# Mutating an antibody Fv against a DUF4258 protein

The starting design was an antibody Fv that sat on its target, a DUF4258 domain-containing protein from Hyphomicrobiales, through the three CDR loops of its heavy chain (HC). The light chain (LC) made no steady contact. All structures and binding changes here were computed, and none was measured.

Target sequence: MTPAKGAAFHFTNHALAMMAERSIAREWVERTLLEPEHVEPDPRHAAVLRAFRPLPERDGRVLRVVYRHVDTHFHVITMFLDRGRSK

Starting design: VH: QVQLVQSGAEVKKPGASVKLSCKASGFTFLLSYISWVRQAPGQGLEWMGEILIYFGTTNYAQKFQGRVTITADTSTSTAYMELSSLRSEDTAVYYCARRSIYVDFIGGGRLYYYLDSWGQGTLVTVSS VL: DIQMTQSPSSLSASVGDKVTITCHASQGISGSLAWYQQKPGKAPKPLIYAASNLHSGVPSRFSGGGSGADYTLTISSLQPEDFATYYCQQSYSSRWTFGQGTKVEIK

Folding the sequences together gives this model.
Amino acid sequence: MTPAKGAAFHFTNHALAMMAERSIAREWVERTLLEPEHVEPDPRHAAVLRAFRPLPERDGRVLRVVYRHVDTHFHVITMFLDRGRSK
Amino acid sequence: QVQLVQSGAEVKKPGASVKLSCKASGFTFLLSYISWVRQAPGQGLEWMGEILIYFGTTNYAQKFQGRVTITADTSTSTAYMELSSLRSEDTAVYYCARRSIYVDFIGGGRLYYYLDSWGQGTLVTVSS
Amino acid sequence: DIQMTQSPSSLSASVGDKVTITCHASQGISGSLAWYQQKPGKAPKPLIYAASNLHSGVPSRFSGGGSGADYTLTISSLQPEDFATYYCQQSYSSRWTFGQGTKVEIK
């Protein structure tokens, strides 16, 4: 109902590894999911979505977060840091 | 079910402040935006501002910048709006409302926002 | 801020009439427009979002349209429960604004 801050987002082990590998801050993922520029369905998986947000912290590069909703929280599957383009 | 239950009516004198509450239930408060909208007697709706609960970040209408403060307490799922330096023209019903999102997948995943659930309103009367 | 101007400010109509309300924005808002219905003493209720999408439970006699800066709300056959005040609202900018409202009264 009202989870503790941080418990509203669950990250897969793969997502955590990608964040470490690509130096992606947790806050950037959280903001991308809460304040996306746009959202698309994943073409390969039902119920999976992709959220996009340009990161001022990375020269306007677009963070793409692949996720789904689980109950009342976000389940983060993976993410990509694209060069300043939608997607 | 989504509910927004607001605090009771207030009577204030000019120059005072008022702080109204809006208790939320039936949705994930932490991940939500809450907006405040007022309506003077016989007048239209006036958007005052909003808060994104997770980050505590606010955005205010220009008219109220400097007089309005919107806050939230996640432990009680309650949003607050404080309006200072009250005048008689601040007499109004004050609503809280939950911001909702529509994603237009055909239109490139574009986002559209609106207010889908409203509290019952709180009358604030400012008189000398 | 984006100014929203509704026309007319009020109108009188009979049950069964077609009613059209317009909403003009001071700049293009790319369909970021919602409509609300409010009855006396009650909170507003959402009718339409994204210019033309009906909110859940809204009867099909309501429709929305328009683009750019100019939008319409149409009630194809007015019913007794439709006598209310209607507001448009833009969410294009970070500072939202409402139109001044259109009161629909029984003739």

Numbering ran sequentially along each chain, without an antibody scheme. CDR-H1 lay against target Phe9, Leu34 and Phe74, CDR-H2 covered the helix bearing target Glu30, and CDR-H3 followed the strand around target Val39. Each variant was made from the running best, initially this design.

## HC tyrosine 54 to tryptophan

HC Tyr54 touched target Lys5, Phe9, Glu30 and Leu34, with a hydrogen bond to Glu30 and a backbone one to Lys5. Computed binding went down sharply with tryptophan. No reliable pose emerged, but the larger ring probably fitted poorly, and it lacked the hydroxyl suited to Glu30.

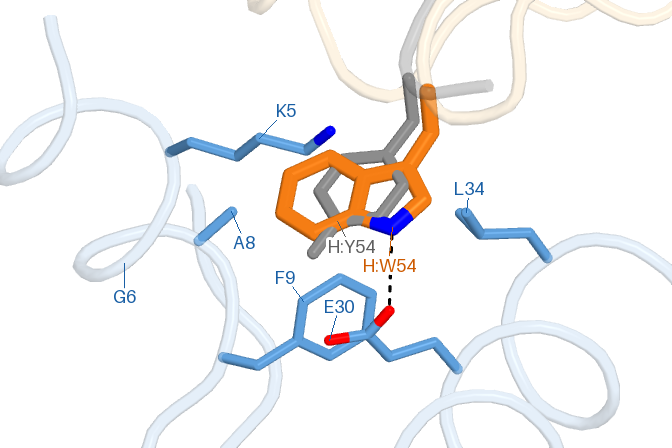
HC tyrosine 54 (gray) to tryptophan (orange), with target residues including Lys5, Phe9, Glu30 and Leu34 in blue. Here and below, any dashes link polar atoms that lie close in one sampled model; a bond that most other predictions lack is treated as absent in the text.

## HC tyrosine 54 to lysine and glycine 109 to glutamine

This variant changed the same tyrosine plus HC Gly109, whose backbone hydrogen-bonded to that of target Val39. Computed binding fell steeply, leaving the pose uncertain. Losing the ring or crowding the backbone pairing could each have been responsible.

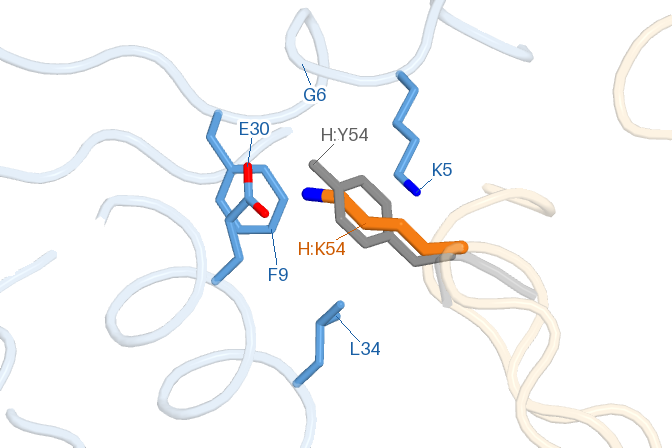
HC tyrosine 54 to lysine, overlaid on the earlier pose, with target Lys5, Phe9 and Glu30.

## HC phenylalanine 55 to leucine and leucine 111 to histidine

HC Phe55 lay across target Glu27, Glu30, Arg31 and Leu34, while HC Leu111 met target Pro36, His38 and Val39. The pair sent computed binding far down. The Fv could not be placed confidently, perhaps because one hydrophobic contact shrank while another turned polar.

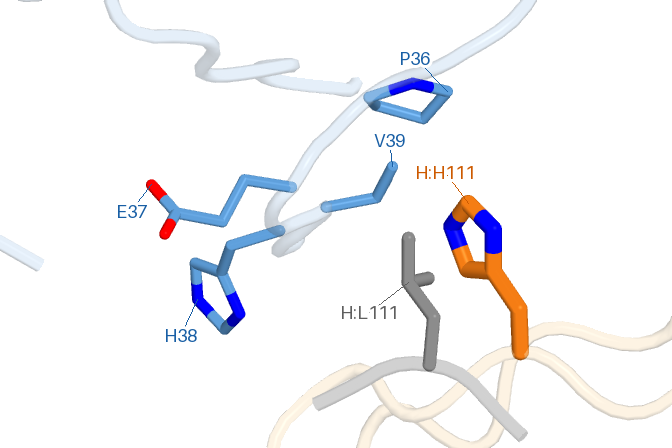
HC leucine 111 to histidine, with target Pro36, His38 and Val39.

## HC glycine 108 to proline

HC Gly108 only grazed target His38 and Glu40. Proline brought a large drop in computed binding and no dependable pose. Such light contacts did not explain it; the loop may have needed glycine's backbone freedom.

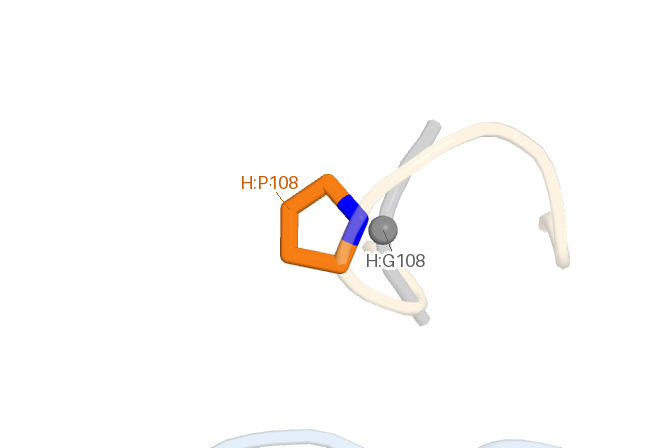
HC glycine 108 to proline, with no target residue near enough to draw.

## HC leucine 30 to methionine and leucine 52 to phenylalanine

HC Leu30 brushed target Ala4, Lys5 and Ala8, and HC Leu52 rested on target Glu35. Computed binding went down heavily, without a settled pose. A ring at 52 might have crowded CDR-H2, though neither mutation was tested alone.

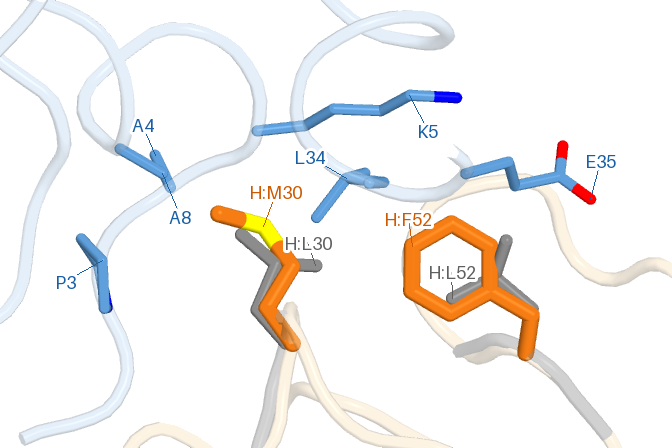
HC leucine 30 to methionine and leucine 52 to phenylalanine, overlaid on the earlier pose, with target Ala4, Lys5 and Glu35.

## HC phenylalanine 55 to lysine

Here HC Phe55, the ring on the target helix, changed by itself. The result was far lower computed binding and an unresolved pose. Despite the nearby glutamates, this patch seemed to favor a flat surface against target Leu34 and the carbon stems of its charged neighbors.

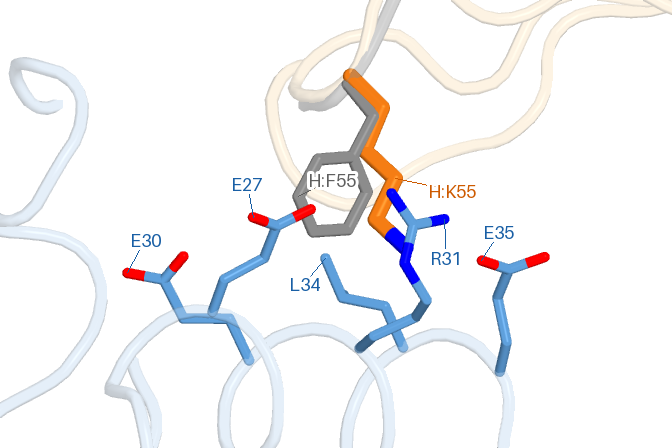
HC phenylalanine 55 to lysine, overlaid on the earlier pose, with target Glu27, Glu30, Arg31 and Leu34.

## HC phenylalanine 105 to arginine

HC Phe105 covered target Val39, Glu40, Pro41 and Leu49. With arginine, computed binding plunged and no trustworthy pose remained. Any attraction to Glu40 apparently could not pay for putting a charge on a mostly nonpolar patch.

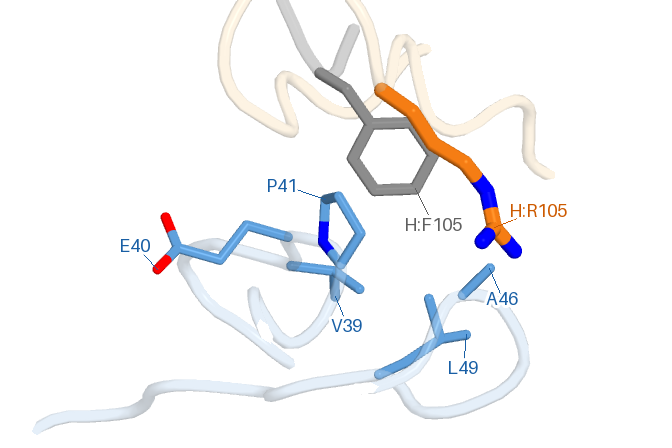
HC phenylalanine 105 to arginine, with target Val39, Glu40, Pro41 and Leu49.

## HC phenylalanine 105 to valine

The ring over those four target residues next became a small hydrophobic side chain. Computed binding went far down. The pose was unclear, but valine was probably too short to span the patch.

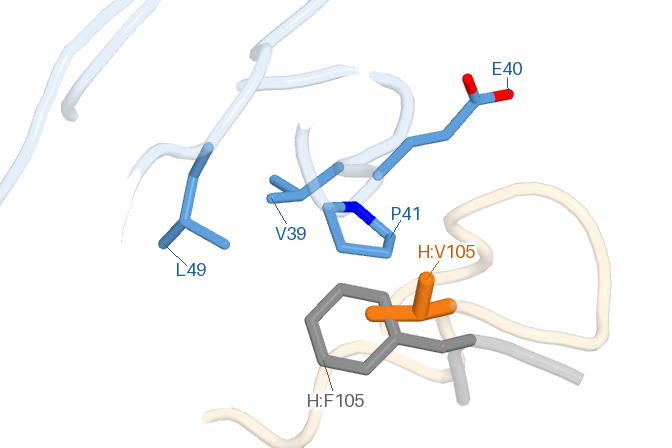
HC phenylalanine 105 to valine, overlaid on the earlier pose, with target Val39, Pro41 and Leu49.

## HC phenylalanine 55 to glutamate

This mutation put an acid where HC Phe55 had met target Arg31 and its helix neighbors. A steep loss of computed binding followed, with no firm pose. Target Glu27 and Glu30 may have repelled it, but since both charges failed, the missing ring was the simpler explanation.

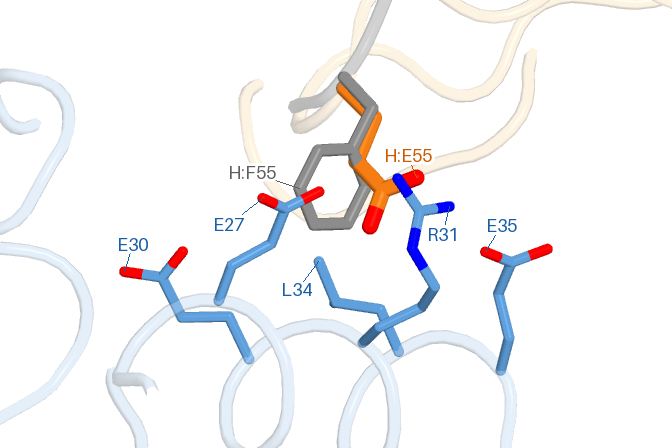
HC phenylalanine 55 to glutamate, overlaid on the earlier pose, with target Glu27, Glu30 and Arg31.

## HC phenylalanine 105 to histidine and glycine 109 to arginine

Both old residues engaged target Val39, one by its ring and one by its backbone. Computed binding dropped greatly, and placement was unreliable. Histidine may have been too polar or arginine too bulky; the variant could not separate them.

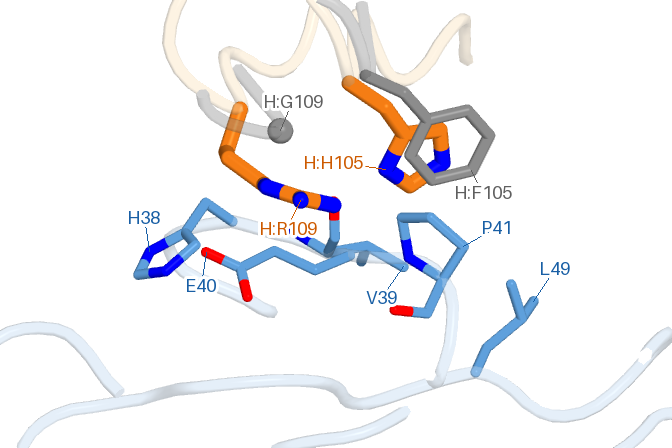
HC phenylalanine 105 to histidine and glycine 109 to arginine, overlaid on the earlier pose, with target His38 through Pro41.

## HC phenylalanine 105 to isoleucine

Isoleucine replaced the ring bridging target Val39, Glu40, Pro41 and Leu49. Computed binding went down, though less severely than with valine. HC Ile105 kept only Pro41, suggesting that the patch needed breadth as well as hydrophobicity.

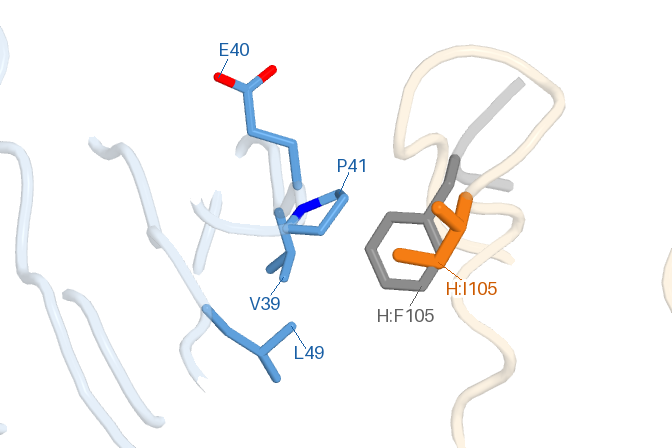
HC phenylalanine 105 to isoleucine, with target Val39, Glu40, Pro41 and Leu49.

## HC isoleucine 101 to arginine

HC Ile101, in CDR-H3, had no lasting target contact. Computed binding went up, and this variant replaced the starting design as the running best. HC Arg101 hydrogen-bonded to the backbone of target Leu33 and leaned on Pro36. Its length likely let it reach a free carbonyl near the helix end.

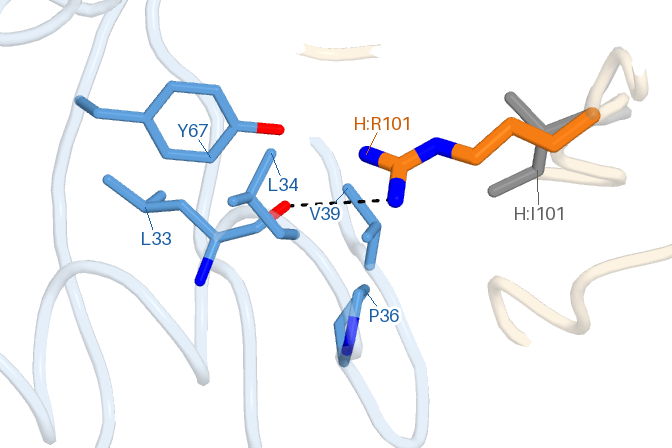
HC isoleucine 101 to arginine, with target Leu33, Leu34 and Pro36.

## HC tyrosine 54 to glutamate and leucine 111 to lysine

In the running best, HC Tyr54 held its original contacts and HC Leu111 touched target Pro36. Together the mutations cut computed binding drastically and gave no credible pose. Both put charges on nonpolar surfaces, and the glutamate may also have repelled target Glu30.

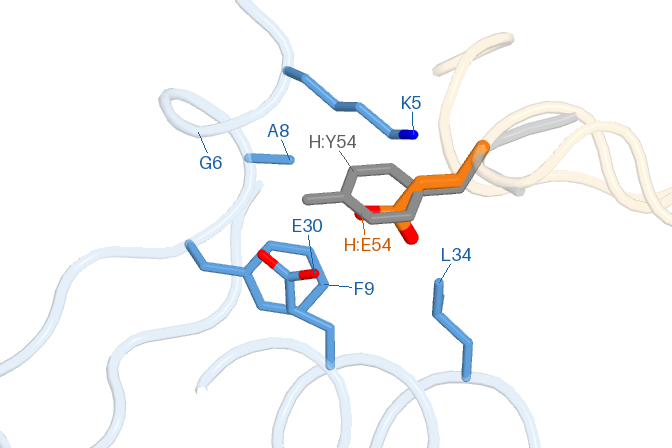
HC tyrosine 54 to glutamate, overlaid on the earlier pose, with target Lys5, Phe9 and Glu30.

## HC valine 103 to serine

HC Val103 sat against target Val39. Serine raised computed binding and joined HC Arg101 in the running best. It hydrogen-bonded to the Val39 backbone, plausibly satisfying an exposed strand edge. Meanwhile HC Leu111 gained contact with Val39, HC Phe105 lost it, and HC Tyr33 lost a hydrogen bond to target Glu35.

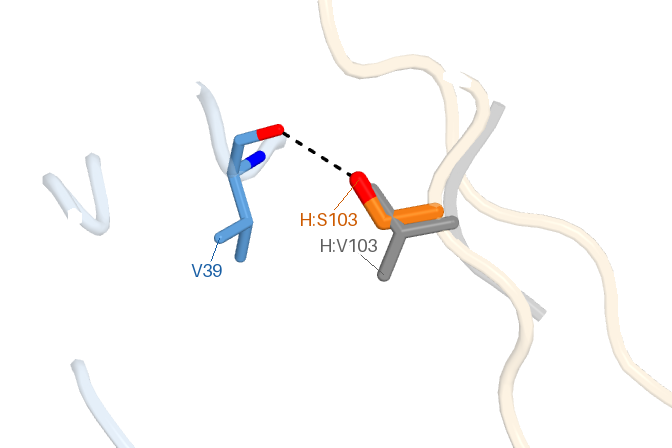
HC valine 103 to serine, with target Val39.

## HC tyrosine 33 to phenylalanine and serine 103 to threonine

HC Tyr33 now only skimmed target Leu34 and Glu35, while HC Ser103 bonded to the target Val39 backbone. Computed binding rose, and both mutations were carried forward.

HC Phe33 packed against Glu35, and HC Thr103 against Val39 in place of the hydrogen bond. HC Leu52 gained Leu34 and HC Phe105 regained Val39, although HC Arg101 lost both its contacts. Better packing may have outweighed the lost bonds, but neither mutation could be credited alone.

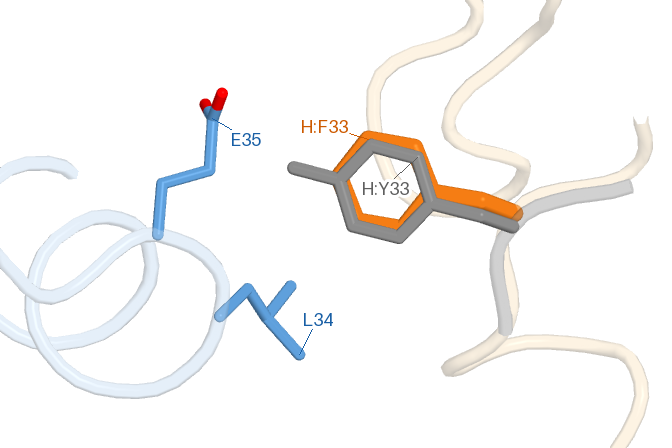
HC tyrosine 33 to phenylalanine, with target Leu34 and Glu35.

## HC phenylalanine 29 to glutamine

HC Phe29 made only glancing contact with target Thr2. Computed binding fell far below the running best. HC Gln29 had no steady target partner, although HC Phe27 and Thr28 gained packing against target Thr72 and HC Thr57 hydrogen-bonded to target Arg31. The contacts did not explain the drop; the ring may have supported CDR-H1 from within.

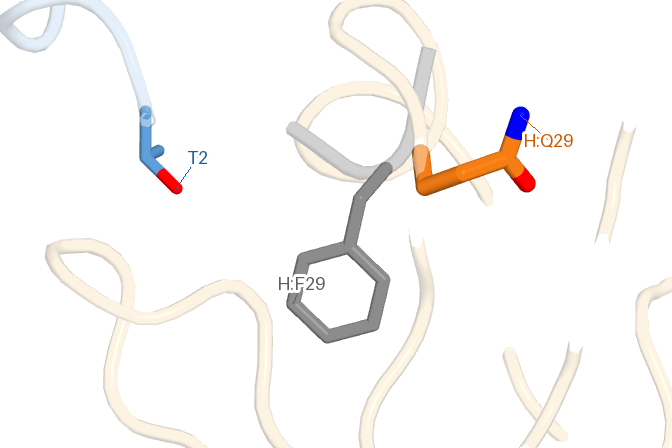
HC phenylalanine 29 to glutamine, with target Thr2.

## HC leucine 31 to serine

HC Leu31 nestled among target Ala8, Phe9, Leu34 and Phe74. Serine lowered computed binding. It scarcely reached Ala8 and Leu34, probably leaving this hydrophobic patch underfilled, even though HC Arg101 recovered its contacts with target Leu33 and Pro36.

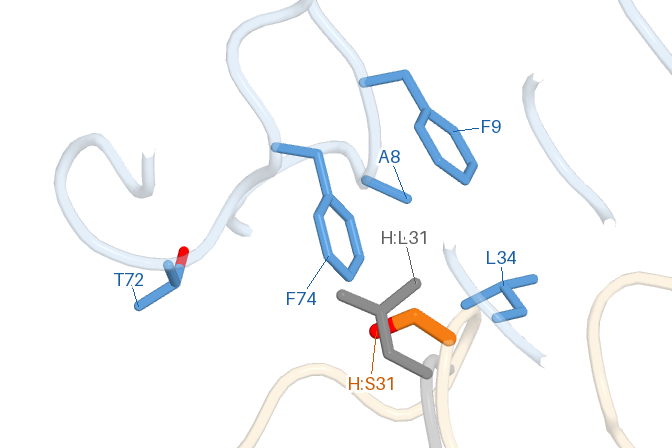
HC leucine 31 to serine, with target Ala8, Phe9, Leu34 and Phe74.

## The final design and what the predictions favored

The best design carried HC tyrosine 33 to phenylalanine, isoleucine 101 to arginine and valine 103 to threonine. Its computed binding was far above the start, with a confidently predicted interface.

Final design: VH: QVQLVQSGAEVKKPGASVKLSCKASGFTFLLSFISWVRQAPGQGLEWMGEILIYFGTTNYAQKFQGRVTITADTSTSTAYMELSSLRSEDTAVYYCARRSRYTDFIGGGRLYYYLDSWGQGTLVTVSS VL: DIQMTQSPSSLSASVGDKVTITCHASQGISGSLAWYQQKPGKAPKPLIYAASNLHSGVPSRFSGGGSGADYTLTISSLQPEDFATYYCQQSYSSRWTFGQGTKVEIK

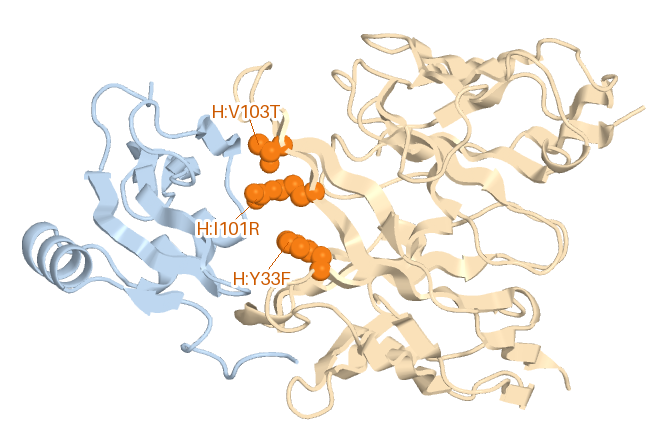
The final complex, with the target pale blue, the binder pale orange and side chains differing from the start as orange spheres.

The predictions favored a hydrophobic, largely aromatic face: HC Leu31 in the patch around target Phe9, HC Tyr54 bonding to target Glu30, HC Phe55 across the helix, and HC Phe105 spanning target Val39, Pro41 and Leu49. They also favored keeping HC Gly108 and Phe29, despite their minimal contact. HC Leu52, Leu111 and the backbone-pairing Gly109 contributed contacts but were only mutated in pairs, so their individual needs stayed uncertain.

Gains came at lightly engaged positions, with a long hydrogen-bond donor at HC 101, a small hydroxyl-bearing residue at HC 103 and, alongside threonine there, phenylalanine at HC 33. The changes to avoid were resizing the central rings, trading hydrophobic contacts for polar or charged ones even beside a target charge, and stiffening CDR-H3 with proline at HC 108.